# Editing a nanobody against a fungal ABM domain

Our starting design was a 114-residue nanobody, set against an ABM domain-containing protein from Glomerellales. Structures and outcomes were all computed, so every verdict on binding is a prediction about an interface, never a measurement.

The target sequence: MGTDQIDLVAIITPKKGQTERFLSLFAACAAHAEKSEPGTLRYRIHRGKRDETSGAEELVVCETYENAAALQTHLAGAHVKAMVGEIEAGTLTENVKVIHVTPGAGYERARF

The starting nanobody: QVQLVESGGGLVQAEGSLRLSCLVSGDVNEFSEQGWYRQAPGKQREFVARIFLDYLKDYADSVRGRFTISKDNSKKTLYLQMGSLQPEDTAVYYCRLEDRGTYWGQGTQVTVSS

A model of the two together, with the target as the first chain:
Amino acid sequence: MGTDQIDLVAIITPKKGQTERFLSLFAACAAHAEKSEPGTLRYRIHRGKRDETSGAEELVVCETYENAAALQTHLAGAHVKAMVGEIEAGTLTENVKVIHVTPGAGYERARF
Amino acid sequence: QVQLVESGGGLVQAEGSLRLSCLVSGDVNEFSEQGWYRQAPGKQREFVARIFLDYLKDYADSVRGRFTISKDNSKKTLYLQMGSLQPEDTAVYYCRLEDRGTYWGQGTQVTVSS
Repeated sequence: MGTDQIDLVAIITPKKGQTERFLSLFAACAAHAEKSEPGTLRYRIHRGKRDETSGAEELVVCETYENAAALQTHLAGAHVKAMVGEIEAGTLTENVKVIHVTPGAGYERARF
Repeated sequence: QVQLVESGGGLVQAEGSLRLSCLVSGDVNEFSEQGWYRQAPGKQREFVARIFLDYLKDYADSVRGRFTISKDNSKKTLYLQMGSLQPEDTAVYYCRLEDRGTYWGQGTQVTVSS
């Protein structure tokens, strides 16, 4: 575990009706990363609870890269460029926030 | 200590273009979120555009396709290229940076005449 590690959290609000499309695009990125990007150490998406009144849903992405070169390799991938292009076009997401995180406090238990 | 200085505002006719600049001084994290907000008279400050890392860009729907955010790390400058300007784009434009705290510039006036 190097001090060069990069941890990102993304908070995604998909446009109405676009949650499953976002998940599909993310899954393609994840499949490629799992097979071909050994430096992408964590690449997971979590679904938040749907708001009963508005139907709004937030998605939370947790990404870990072993270093800056691994992040650049990930960003250069065709699947990532496709997903980013739809975000920039405004057809996929209502809001996106990406946070670079470092440890604050707390613990994680090892699994046996 | 981070400071943000905007420039490039002015008076422009409808359908015209302007490029705003924001000079960032001080040490900033390469992963900082940088962006532009605006405030028209009598209205709340609203989001315009932001860039995450060096690549992921996000825009308010009202400016998408007309405005482009970019940055030049060698010049420590964030840009907003504004095209197809309309009177509704008239506002003070603020540069914002999020890096272990929120920093704002003092703003630059953009006035679009019809």

Residues are numbered sequentially along each chain, without an antibody numbering scheme.

The binder lay across the target's strands and helices. In CDR1, Phe31 rested on the target's Ile6 and His100, and Glu33 formed a salt bridge with its Lys97. In CDR2, Arg50 and Phe52 met the target strand from Asn95 to Val98, while Tyr55, Leu56 and Lys57 covered its helical residues Leu75, Val84, Ile87 and Glu88. From the framework, Asp61 paired with the target's Lys15, and Arg64 reached its Glu88 to Gly90. This was our first lead.

## 1. E30I

E30I, in CDR1, seemed to hurt predicted binding badly. The binder's Glu30 had made no steady contact with the target, yet the variant could not be docked with confidence. The contacts offered no explanation, and the starting design stayed.

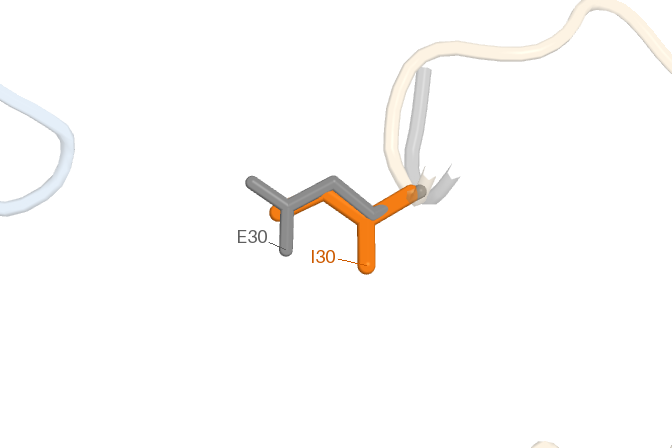
E30I is shown with no target residue close enough to draw; in close-ups, old side chains are gray, new ones orange and target residues blue. Here and below, any dashes link polar atoms that lie close in one sampled model; a bond that most other predictions lack is treated as absent in the text.

## 2. R50K and Y55I

Between the current lead and the R50K, Y55I variant, the variant was by far the better predicted binder. Arg50 had hydrogen-bonded to the target's Asn95, whereas lysine bonded to its Val96 backbone. Ile55 kept the target's Leu75 but left Val84, and the binder's Leu53 settled against the target's Leu71 and Leu75.

Closer hydrophobic packing may have outweighed the loss of the salt bridges from the binder's Glu33 and Asp61. Neither edit could take sole credit, and both went forward.

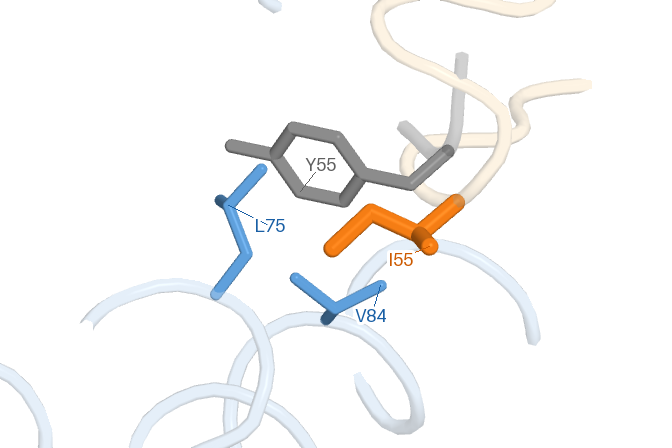
Y55I is shown with the target's Leu75 and Val84.

## 3. N29S and K50R

After N29S and K50R, predicted binding was reduced. Binder position 29 only grazed the target's His100 either way. Arg50 kept the bond to the target's Val96 backbone and added one to Asn95, so the contacts did not explain the decline. We kept the current lead.

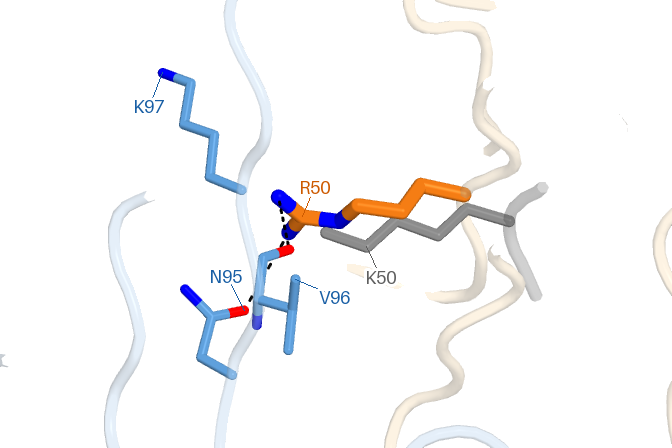
K50R is shown with the target's Asn95, Val96 and Lys97.

## 4. Y59R

With Y59R in place, the binder was predicted to fall far short of the current lead. In CDR2, Tyr59 had lain against the target's Glu88, and arginine made a salt bridge there instead. The binder's Asp61 also regained the target's Lys15, but Leu53 lost its Leu75. Exposed charge pairs, which compete with water, were perhaps poor compensation for lost packing. Tyr59 stayed.

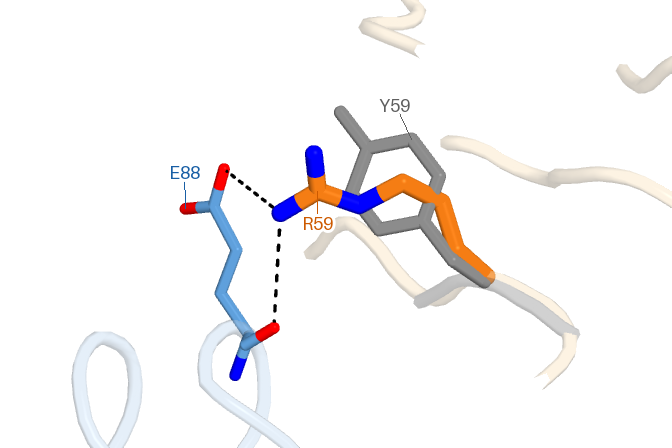
Y59R is shown with the target's Glu88.

## 5. E30I and D58L

Together, E30I and D58L enhanced the modelled affinity. In CDR2, Asp58 had only brushed the target's Ile87, Glu94 and Asn95, whereas leucine nestled against Ile87, Asn95 and Val96. The binder's Leu56 traded the target's Val84 for Val96, while Ile30 made no steady contact.

Replacing a charge beside a greasy patch was a plausible explanation, although D58L was never tested alone. Both edits entered the current lead, even though E30I had fared badly in the starting design.

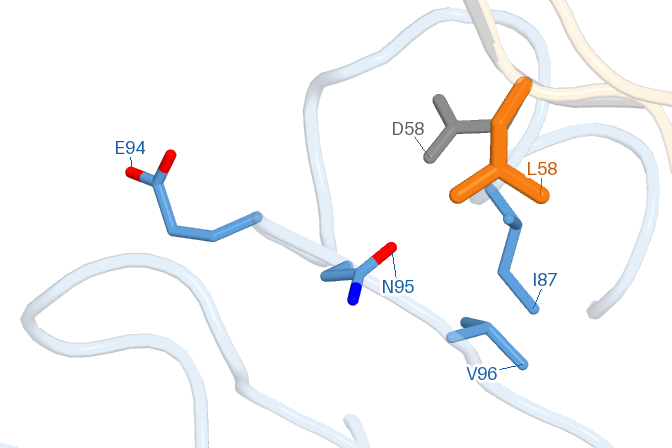
D58L is shown with the target's Ile87, Glu94, Asn95 and Val96.

## 6. N29M and L53I

The N29M, L53I variant had much lower predicted affinity than the current lead. Met29 still only skimmed the target's His100, and Ile53 still met its Leu75, but the binder's Phe31 lost the target's Leu8. Branching near the backbone might have disturbed the fit, though either edit could have been responsible. Both were dropped.

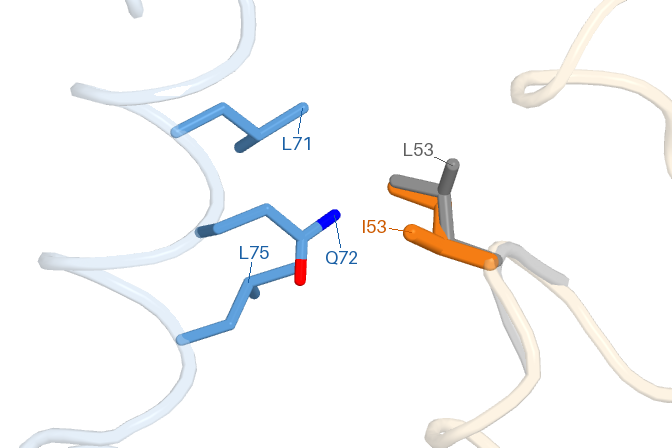
L53I is shown with the target's Leu71, Gln72 and Leu75.

## 7. L53V

L53V seemed to hurt predicted binding. Leucine had pressed against the target's Leu75, which the shorter valine scarcely reached. Alongside the isoleucine design, this suggested that leucine's shape mattered as well as its greasiness. Leu53 stayed.

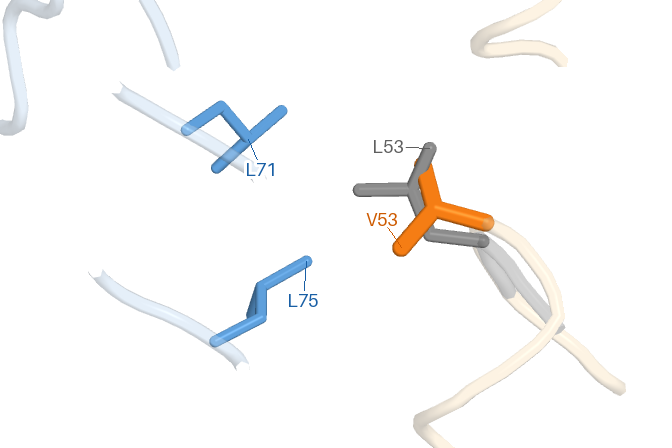
L53V is shown with the target's Leu71 and Leu75.

## 8. L56E

Of the current lead and the L56E variant, the lead was expected to bind far better. Leu56 had sat against the target's Ile87 and Val96, and glutamate left no reliable binding pose. A carboxylate was probably costly to bury among these nonpolar side chains, and the edit was discarded.

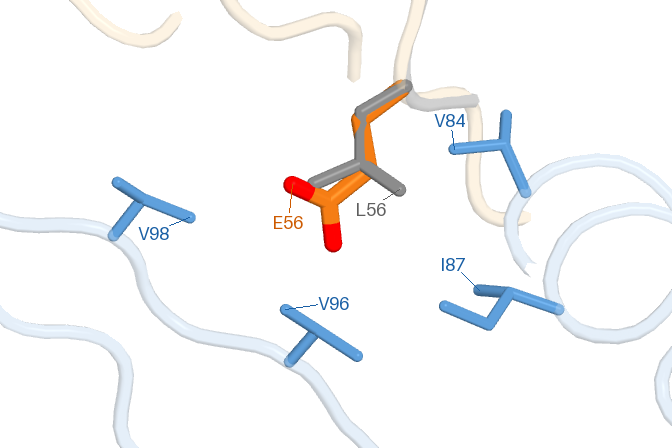
L56E, with the variant laid onto the earlier pose, is shown with the target's Val84, Ile87, Val96 and Val98.

## 9. L56F and L58Y

Modelled binding after L56F and L58Y was greatly reduced. Phe56 moved from the target's Ile87 and Val96 to its Leu75 and Val84, and Tyr58 retained only Val96. The binder's Lys50 also lost a hydrogen bond that it made to the target's Asn95 in the lead. The rings together may have been too bulky, and both leucines stayed.

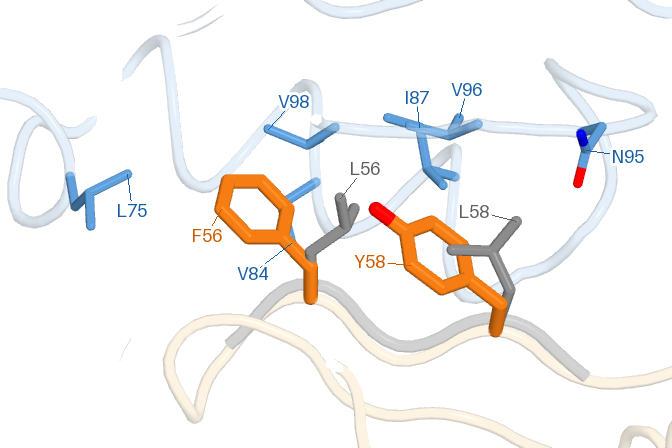
L56F and L58Y are shown with the target's Leu75, Val84, Ile87, Asn95, Val96 and Val98.

## 10. F31Y and L56G

With F31Y and L56G, the binder appeared in the model to roughly match the current lead. Tyr31 gave up the target's Ile6 and Leu8, kept Leu71, reached Leu75 and made a backbone hydrogen bond to His100. Gly56 abandoned the target's Ile87 and Val96, and Leu58 left them too.

However, the binder's Phe52 moved onto those same residues, perhaps filling the vacancy. The current lead was unchanged.

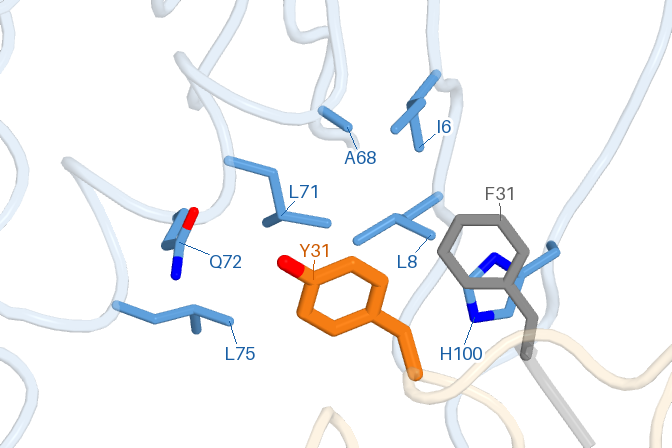
F31Y is shown with target residues including Ile6, Leu8, Leu71, Leu75 and His100.

## 11. E33Q and I55R

E33Q with I55R sharply reduced the predicted affinity. In the lead, the binder's Glu33 again formed a salt bridge with the target's Lys97; glutamine bonded to its Val98 backbone instead. Arg55 left the target's Leu75 for Val84, and the binder's Phe31, Lys50 and Leu58 all lost contacts. The broken charge pair or the new charge on a nonpolar face could have been responsible. Neither edit was kept.

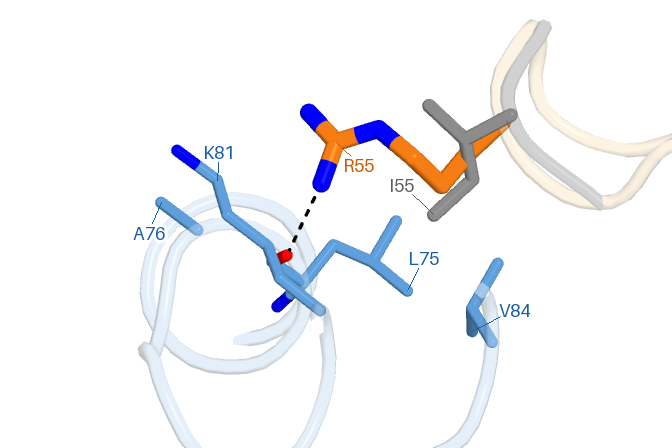
I55R is shown with the target's Leu75, Ala76, Lys81 and Val84.

## 12. L56D

The L56D variant's computed affinity was far below the current lead's. The pose shifted, with aspartate leaving the target's Ile87 and Val96 for Lys97 and Val98, where it bonded to the Val98 backbone. The binder's Lys50 lost its hydrogen bonds to the strand. As with glutamate, the hydrophobic patch apparently could not accommodate an acid, and Leu56 remained.

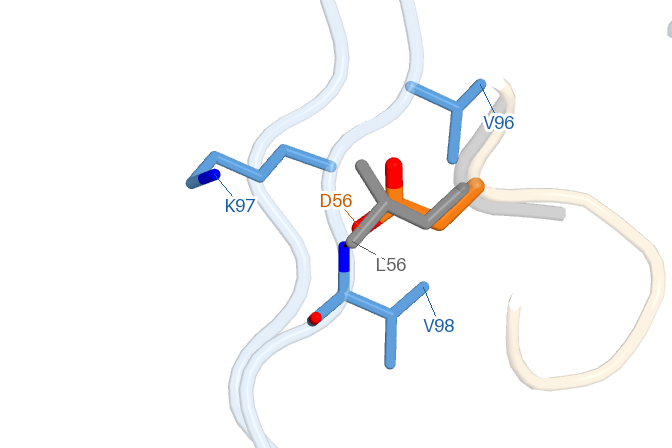
L56D, with the old binder laid onto the new pose, is shown with the target's Val96, Lys97 and Val98.

## 13. L58I and Y59N

L58I with Y59N seemed to hurt modelled binding severely. Ile58 kept the target's Val96 but lost Ile87 and Asn95, and Asn59 had no steady contact where tyrosine had covered the target's Glu88. The binder's Asp61 also approached the like-charged target residue Glu94. Thinner packing and repulsion may both have contributed, and the current lead stood.

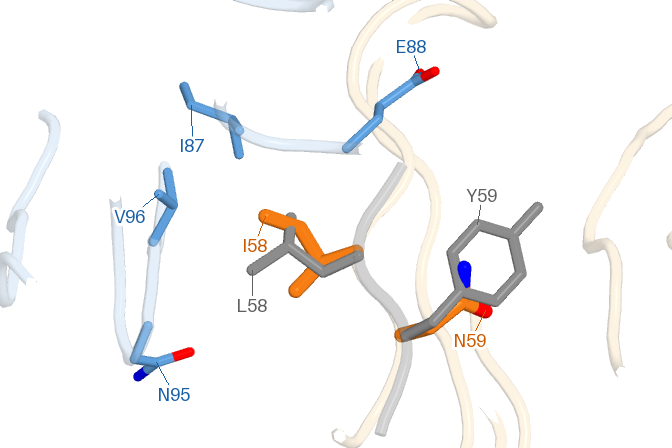
L58I and Y59N are shown with the target's Ile87, Glu88, Asn95 and Val96.

## 14. L53R and L58R

Between the current lead and the L53R, L58R variant, the lead was much the better predicted binder. Leu53 had covered the target's Leu75, and Leu58 its Ile87, Asn95 and Val96. With arginines, no dependable pose emerged, probably because long, charged side chains suited these largely nonpolar surfaces poorly. Both edits were discarded.

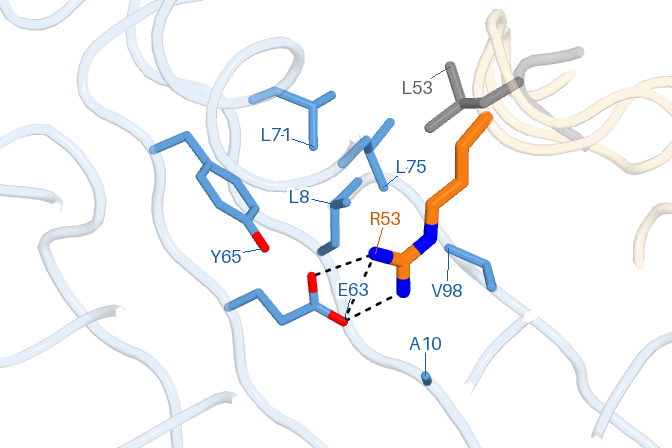
L53R is shown with target residues including Leu8, Glu63, Tyr65, Leu71, Leu75 and Val98.

## 15. F52L

After F52L, predicted binding improved. Phenylalanine had leaned on the target's Val98, whereas leucine sat against Val96. The binder's Leu53 took over the target's Val98, and Leu56 added its Val84. The smaller side chain may have let its neighbours settle more closely, and this design became the current lead.

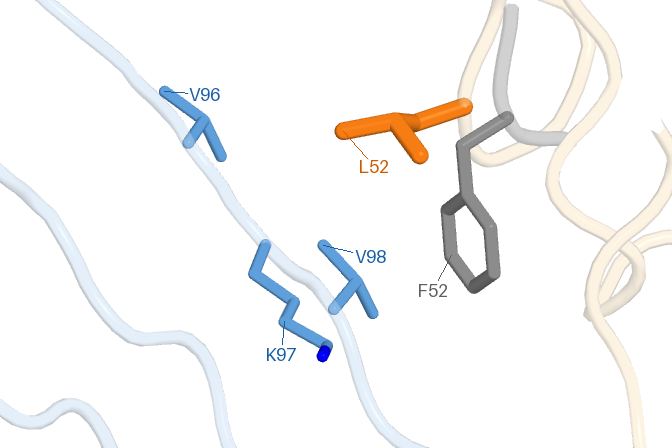
F52L is shown with the target's Val96, Lys97 and Val98.

## 16. K50R and L56I

With K50R and L56I, the binder was predicted to perform about as well as the current lead. Arg50 preserved the hydrogen bonds to the target's Asn95 and Val96 backbone. Ile56 kept the target's Val84 but lost Ile87 and Val96, and the binder's Leu58 and Asp61 also lost contacts. Leu53 newly reached the target's Leu8, which perhaps compensated. Neither edit was adopted.

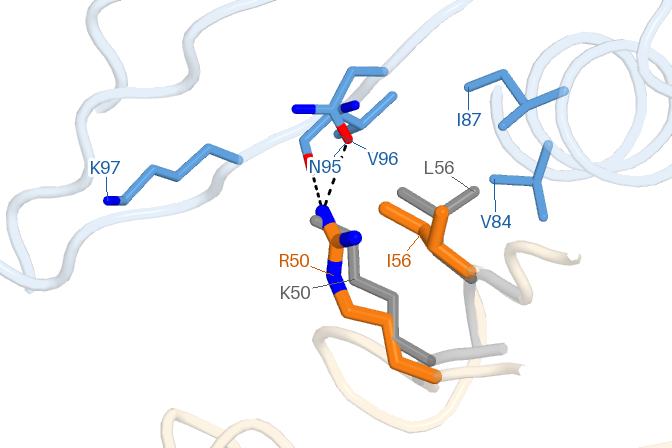
L56I and K50R are shown with the target's Val84, Ile87, Asn95, Val96 and Lys97.

## What this target wants

The best design carried E30I, R50K, F52L, Y55I and D58L. It had a confidently modelled interface and was predicted to bind far better than the start.

Its sequence: QVQLVESGGGLVQAEGSLRLSCLVSGDVNIFSEQGWYRQAPGKQREFVAKILLDILKLYADSVRGRFTISKDNSKKTLYLQMGSLQPEDTAVYYCRLEDRGTYWGQGTQVTVSS

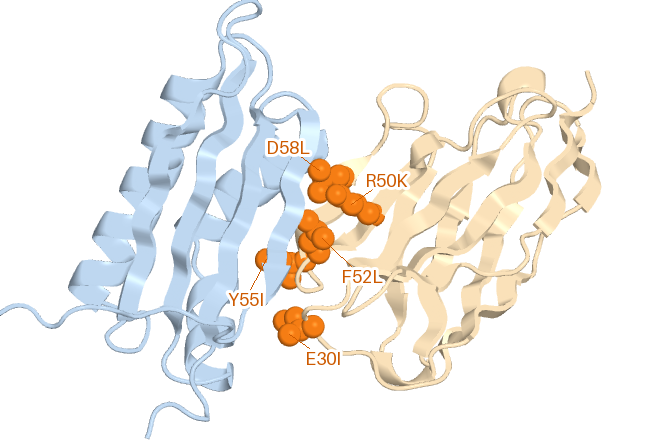
The final complex shows the target in pale blue, the binder in pale orange and side chains differing from the start as orange spheres.

The predictions favored a mostly aliphatic CDR2: leucines at binder positions 52, 53, 56 and 58, with isoleucine at 55, covering the target's Leu75, Val84, Ile87, Val96 and Val98. In CDR1, the aromatic Phe31 covered the target's Ile6, Leu8, Leu71 and His100, with Ile30 also touching Leu71.

Around that core, they favored a hydrogen-bond donor at binder position 50 for the target's Asn95 and Val96 backbone, with lysine retained, and tyrosine at 59 against the target's Glu88. The binder's Lys57, Asp61 and Arg64 lined the rim but were never edited.

They argued against acids at binder position 56, valine at 53 and arginine at 59. Evidence against arginines at 53, 55 and 58, or rings at 56 and 58, came only from paired edits. Position 56 tolerated glycine or isoleucine alongside other changes. Overall, the predictions favored well-fitted nonpolar packing over added charge.